Target, a thioesterase domain-containing protein from Pseudomonadota: MDDDLDARIRSGQALSESMGNFRVTGWDAQRKVASATFTVRREYCHTNGTIAQGGFITAWLDAAMAHAVIHDTGHTQTVFSLEIKVSFYEKVGPGEGTVEGRVIRRGKRIAFMEAALYNANGQLAAEATSTGILAPL

Starting nanobody, numbered sequentially along its chain: QVQLVESGGGLVQAGGSLRLSCAASGFDLTPYGMAWFRRAPGKEREFVAAIRRTFRDIFYTDSVKGRFTISRDHAKNTVSLQMNSLRPEDTAVYYCATIIAGFDAHYWGQGTRVTVSA

Predicted starting complex, target first:
């Protein structure tokens, strides 16, 4: 087995595990939406382990957008973010969260994406837009 | 206490119109996507329409497209379903619900009955 491929697989698994076991649960090709789940662990939270730090929320949103591009391209390309804008609406506490990422528009070199994140109470807690550069996987 | 209460159901002749309303008490609907489901006698509950918070998308099941319009009023903390050109096949108990990713319902109302006569 290719040692470089094995290392990339292990690295991707380790990253997903460190992000609360981030896991893609679905892909809707008509809407260009990837869906994922994650667990908000207490160590991601400030205020005595009760409120997820905004950087983790941004990471979940970003991962969902990246997965939407990966699926939309048939697993041939990924995306490197040029910018991400996040709006925070509700607290995100420990527990199961969900996130959707969507490809708004994809050209030859550039993808425009958006994402929305739901907290354990079912509330829309954050959303993002992003522009990124497409790159081969 | 979180409650969703539907209203506006009733008896109507085919070709007529009804407007259903879903009001929340005990919580703000603003952070939730909202949907209408219906259950005809002897059948399972089926999706009718949604106005999602995710990407602000609006969806309708095929049988109601062009006849039903979902809308929400944040100031009144309500969601509505305008039902035009009603058919006997639209006879059902209509439920509103909050929804999340994948149209999974989170909180449900008790339902309002709509009967469409020939």
């Amino acid at each position: 087995m290719d040692d470089d491929l094995d290392a990339r697989i292990r690295s991707g698994q380790a990253l997903s595990e460190s992000m609360g076991n981030f896991r893609v649960t679905g892909w809707d090709a008509q809407r260009k939406v990837a869906s994922a789940t994650f667990t908000v662990r207490r160590e991601y939270c400030h205020t005595n382990g009760t409120i997820a730090q905004g950087g983790f929320i941004t990471a979940w949103l970003d991962a969902a957008m990246a997965h939407a591009v990966i699926h939309d391209t048939g697993h041939t390309q990924t995306v490197f973010s040029l910018e991400i804008k996040v709006s925070f609406y509700e607290k995100v506490g420990p527990g199961e969260g969900t996130v959707e990422g969507r490809v708004i528009r994809r050209g030859k070199r550039i993808a425009f994406m958006e994402a929305a994140l739901y907290n354990a109470n079912g509330q829309l807690a954050a959303e993002a837009t992003s522009t990124g550069i497409l790159a081969p996987l | 206490q979180v409650q969703l209460v539907e209203s506006g159901g009733g008896l109507v002749q085919a070709g007529g119109s009804l407007r259903l309303s879903c009001a929340a008490s005990g919580f703000d609907l603003t952070p939730y996507g909202m949907a209408w489901f219906r259950r005809a006698p002897g059948k399972e509950r089926e999706f009718v329409a949604a106005i999602r918070r995710t990407f602000r998308d609006i969806f309708y099941t095929d049988s109601v497209k062009g006849r039903f319009t979902i809308s929400r009023d944040h100031a009144k903390n309500t969601v509505s379903l305008q039902m035009n050109s009603l058919r006997p096949e639209d006879t059902a108990v209509y439920y509103c619900a909050t929804i999340i990713a994948g149209f999974d319902a989170h909180y449900w109302g008790q339902g309002t009955r709509v009967t469409v006569s020939a």

All structures and outcomes here are computed rather than measured, and real binding may differ.

## Variant 1: A101G

Binder A101, in CDR3, rests against target E100. Once A101G is introduced, the predicted interaction weakens, and the starting design remains the baseline. No reliable pose emerges. Glycine removes a methyl group and frees the backbone, so lost packing or a looser loop may be responsible.

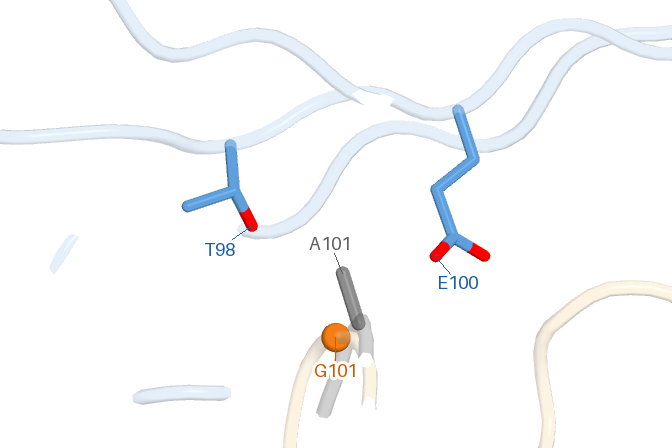
A101G near target T98 and E100, with the old side chain in gray, the new one in orange and target residues in blue. Only one of the repeated predictions is pictured each time, with dashes for its possible hydrogen bonds; only those that persist from model to model count as bonds in the text.

## Variant 2: T54I, F59E, I99M

In the binder's CDR2, T54 hydrogen-bonds to target E100 and Y118 and touches A116, while F59 leans on target R31. In CDR3, I99 grazes target Y118. The T54I/F59E/I99M variant's modelled binding underperforms the baseline. Its placement is uncertain. Isoleucine cannot make threonine's side-chain hydrogen bonds, but any of the edits could account for the decline.

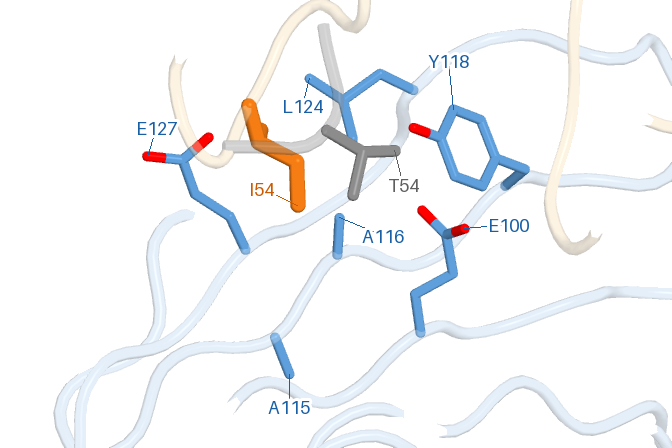
T54I among target E100, A116, Y118 and L124.

## Variant 3: F55D

Binder F55, in CDR2, lies against target V33, E100, R102, E114 and A115. The binder with F55D is predicted to underperform the baseline. It cannot be placed with confidence. The edit probably sacrifices broad aromatic packing while bringing a negative charge toward two glutamates.

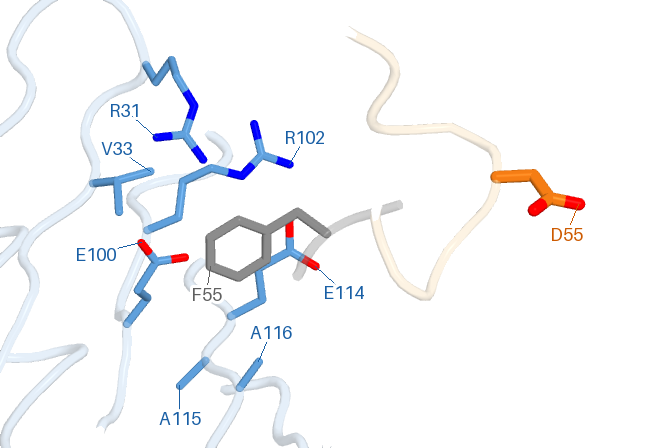
F55D laid onto the baseline pose, near target V33, E100, R102 and E114.

## Variant 4: P31K

This entry concerns P31K in CDR1, where the binder's proline touches target E90 and Q123 and shares a backbone hydrogen bond with L124. Predicted verdict: a greatly improved binder, which becomes the baseline.

K31 keeps the backbone bond and adds a salt bridge to target E90, a likely source of the gain. The pose also shifts: binder R53 now meets target Y89 and E127, while binder T54 loses its hold on target A116 and Y118.

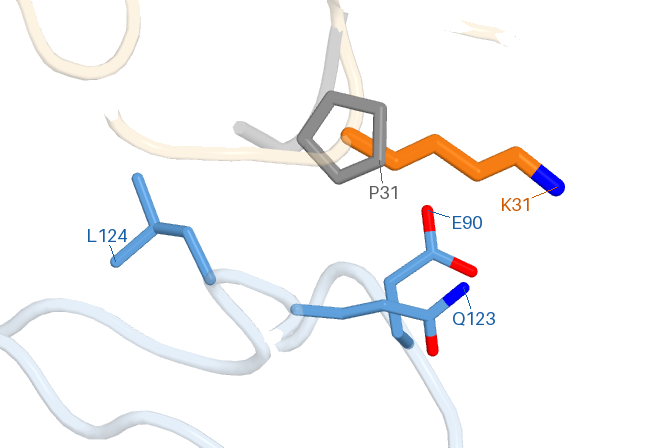
P31K beside target E90, Q123 and L124.

## Variant 5: Y32E, F103T, H106D

Binder Y32, in CDR1, covers target G122 and Q123. In CDR3, F103 contacts target R31 and H106 contacts target G122. Once Y32E, F103T and H106D are introduced, the computed interaction weakens sharply. No dependable pose results. Replacing three rings with polar or acidic groups plausibly strips packing from the target's loops, although the individual effects are unresolved.

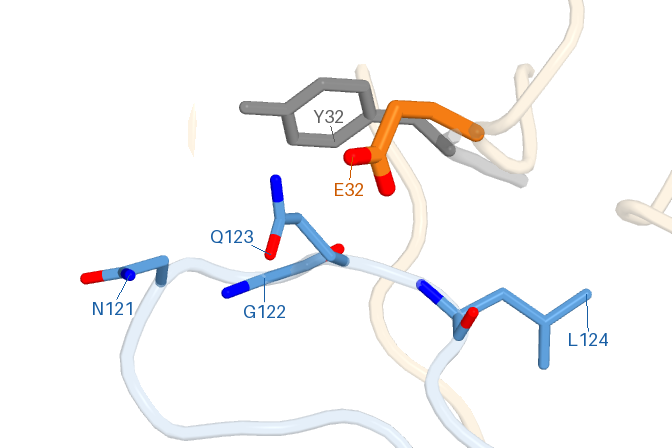
Y32E laid onto the baseline pose, beside target N121, G122, Q123 and L124.

## Variant 6: A101S

Binder A101 now nestles against target T98, V99, E100 and Y118, with its backbone hydrogen-bonded to T98. The A101S variant's predicted binding falls far below the baseline. Its contacts cannot be assigned reliably. The added hydroxyl may be costly to bury against these strands without a well-placed partner.

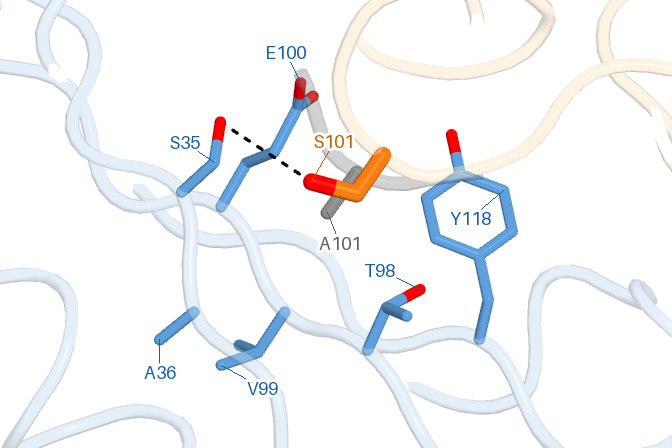
A101S among target S35, T98, V99, E100 and Y118.

## Variant 7: T54A

Binder T54 has no persistent target contact in the baseline. The binder with T54A is predicted to outbind the baseline by a wide margin, and the edit is carried forward.

A54 only brushes target A116, Y118, L124 and E127, but the pose changes. Binder F55 regains target V33 and E100, and binder D57 moves away from the like charges of target E114 and E127. The benefit therefore seems indirect, with a smaller side chain letting CDR2 settle more favorably.

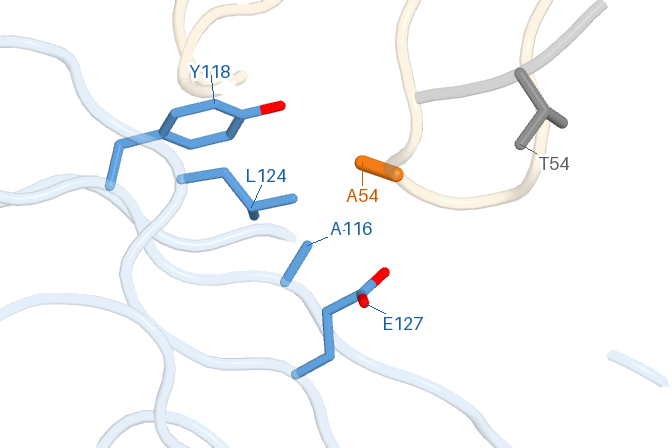
T54A near target A116, Y118, L124 and E127, with the old binder laid onto the new pose.

## Variant 8: D57E

This entry covers D57E, at a CDR2 aspartate that forms a salt bridge with target R31. Predicted verdict: an equivalent binder, leaving the baseline unchanged. E57 makes the same bridge, suggesting that the pairing tolerates an extra methylene group.

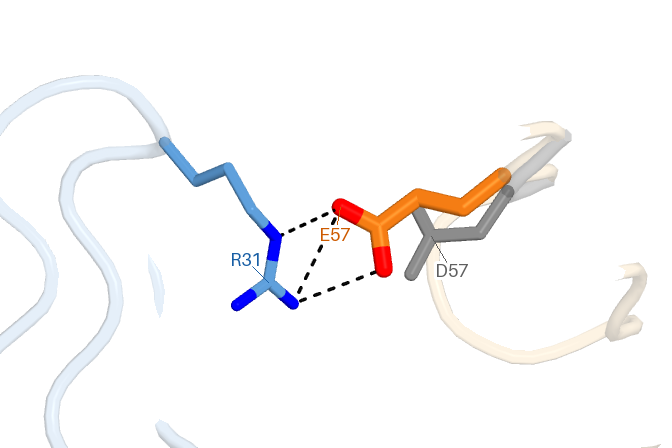
D57E beside target R31.

## Variant 9: G33D, D57E, D104R

Binder G33 in CDR1 and D104 in CDR3 lack stable target contacts, while D57 pairs with target R31. Once G33D, D57E and D104R are introduced, the predicted interaction strengthens, and all three enter the baseline.

D33 touches and hydrogen-bonds to target Y118, E57 retains the bridge, and R104 skims target T37, E96 and T98. Elsewhere, binder F55 gains a backbone hydrogen bond to target E127, while binder R56 loses a salt bridge to target E114. Because D57E alone is neutral, the new bond to Y118 is a plausible contributor, but its effect cannot be separated from the charge reversal at binder position 104.

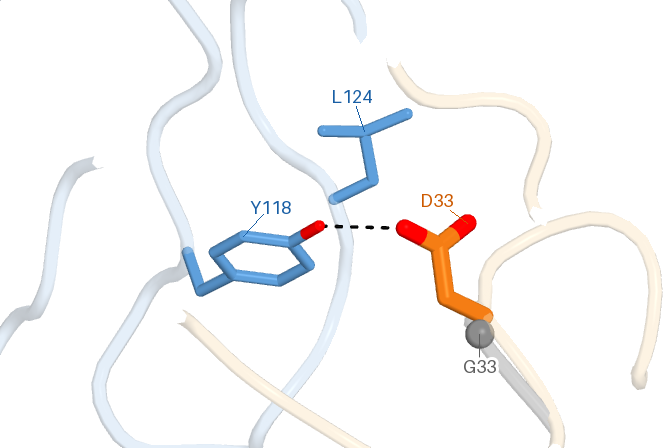
G33D beside target Y118 and L124.

## Variant 10: Y107T

Binder Y107, in CDR3, makes only glancing contact with target N121. The Y107T variant's computed binding parallels the baseline, and the edit is not retained. T107 has no lasting target contact, so the ring appears to add little at this edge of the interface.

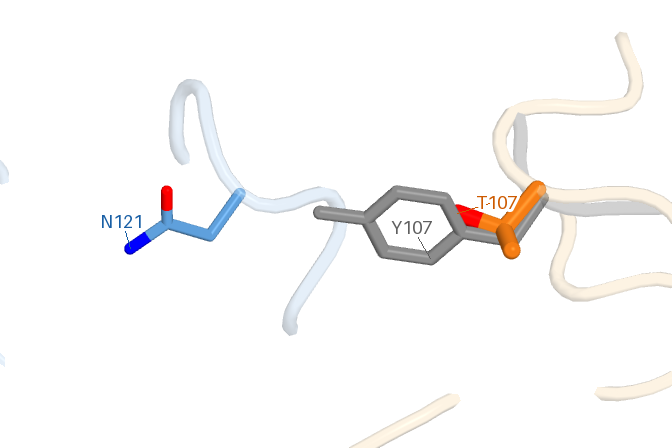
Y107T near target N121.

## Variant 11: F103D

Binder F103 rests on target R31. The binder with F103D is expected to underperform the baseline severely. Although aspartate could in principle pair with arginine, D103 finds no steady partner. The pose shifts, separating binder A54 from target L124 and binder I100 from target Y118. The ring may help orient the binder in a way that a short acidic group cannot.

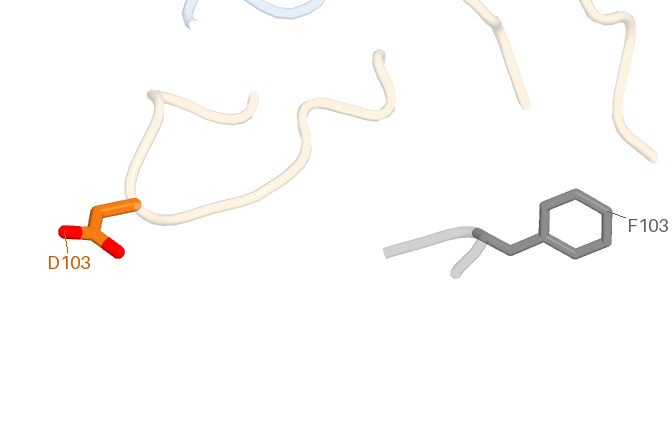
F103D with the old binder laid onto the new pose and no target residue close enough to draw.

## Variant 12: F55V, G102H, Y107L

This entry combines F55V, G102H and Y107L. Binder F55 spans target E100, R102, E114, A115 and A116, the backbone of binder G102 hydrogen-bonds to target E100, and binder Y107 grazes target N121. Predicted verdict: a greatly impaired binder.

No trustworthy pose is obtained. Valine offers less packing surface than phenylalanine, and histidine may crowd the close backbone approach that glycine allows, but neither effect is isolated here.

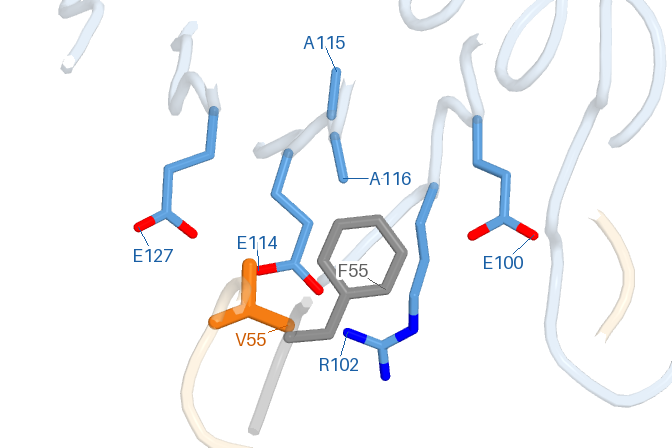
F55V among target E100, R102, E114, A115, A116 and E127.

## Variant 13: I100V

Binder I100, in CDR3, sits against target Y118 and G122. Once I100V is introduced, the modelled interaction persists essentially unaltered, and the baseline keeps isoleucine. Valine reaches both target residues, suggesting that the extra carbon is dispensable.

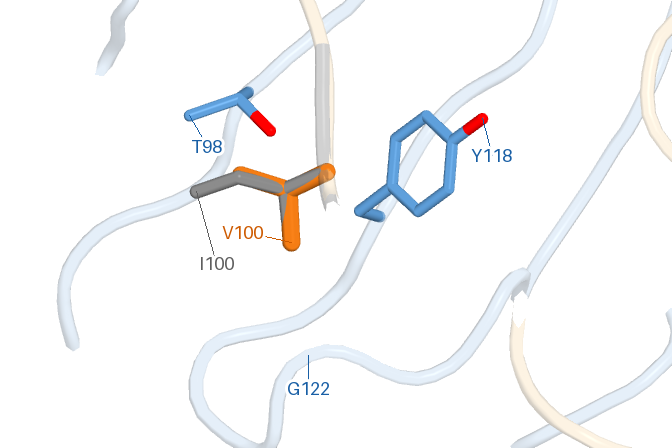
I100V near target T98, Y118 and G122.

## Variant 14: K31R, Y32E, H106D

Binder K31 forms a salt bridge with target E90 and a backbone bond with L124, and binder Y32 covers target G122 and Q123. Binder H106 touches target N121 and G122 and hydrogen-bonds to the A120 backbone. The K31R/Y32E/H106D variant's predicted binding falls far short of the baseline.

The pose moves, and none of the new residues holds a target contact. Y32E and H106D also occur in variant 5, hinting that acids suit this target loop poorly, though K31R may contribute despite preserving the charge.

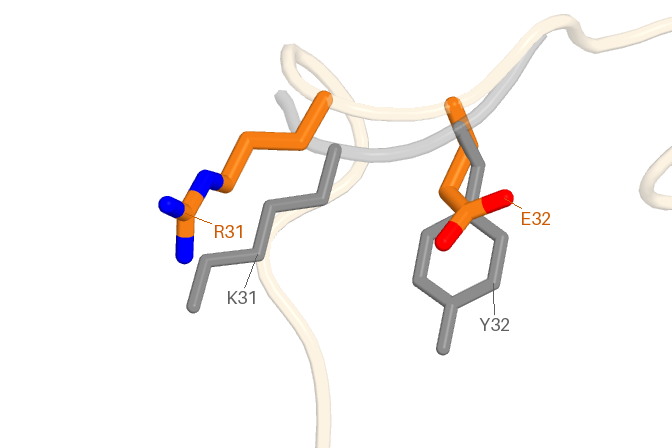
K31R and Y32E with the old binder laid onto the new pose and no target residue close enough to draw.

## Variant 15: A101T

Binder A101 fits against target T98, V99, E100 and Y118, with a backbone hydrogen bond to T98. The binder with A101T is predicted to underperform the baseline. T101 hydrogen-bonds to target T98 and reaches S35 but loses Y118, and binder F55 loses its backbone bond to target E127. Together with the glycine and serine variants, this suggests a site suited to a single methyl group.

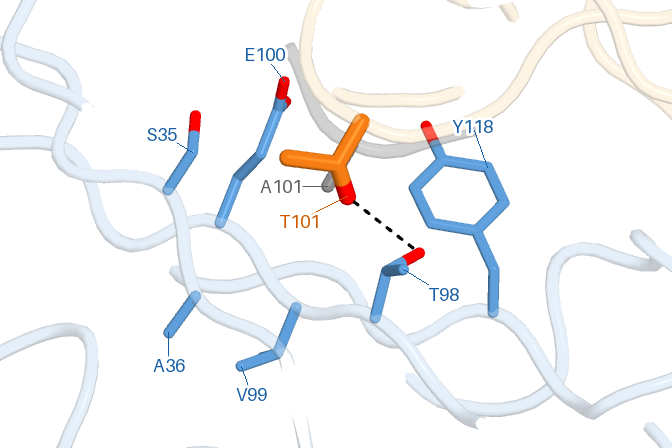
A101T among target S35, T98, V99, E100 and Y118.

## Final design and target preferences

The best design overall is variant 9, which carries P31K, G33D, T54A, D57E and D104R. Its interface is modelled with confidence, and its predicted binding is far better than that of the starting nanobody.

Final sequence: QVQLVESGGGLVQAGGSLRLSCAASGFDLTKYDMAWFRRAPGKEREFVAAIRRAFREIFYTDSVKGRFTISRDHAKNTVSLQMNSLRPEDTAVYYCATIIAGFRAHYWGQGTRVTVSA

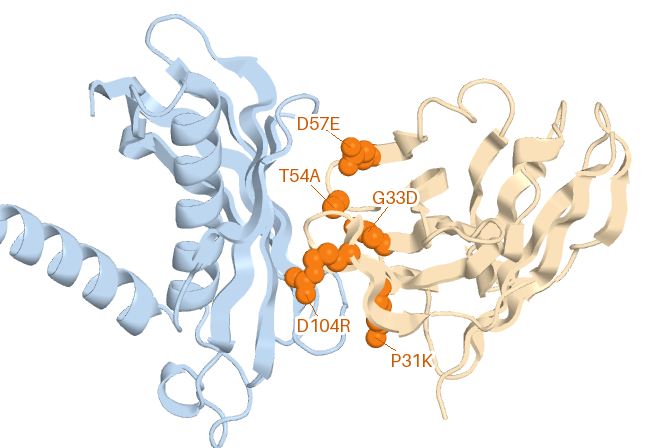
The final complex, with the target in pale blue, the binder in pale orange and side chains that differ from the start as orange spheres.

In CDR1, the predictions favor lysine at position 31, facing target E90. In CDR2, they favor a small alanine at 54, phenylalanine at 55 across the target strands bearing E100 and E114, and either acidic residue at 57 opposite target R31. In CDR3, they favor alanine at 101 against target T98 to E100 and phenylalanine at 103 on target R31. Binder position 100 accepts isoleucine or valine, and 107 accepts tyrosine or threonine.

Support for binder Y32 and H106 along the target's A120 to Q123 loop, D33 at target Y118, and binder F59, G102 and R104 is less certain, since these positions change only alongside others. The predictions argue against aspartate in place of either phenylalanine at binder positions 55 and 103, against acids at 32 and 106 together, and against glycine, serine or threonine at 101.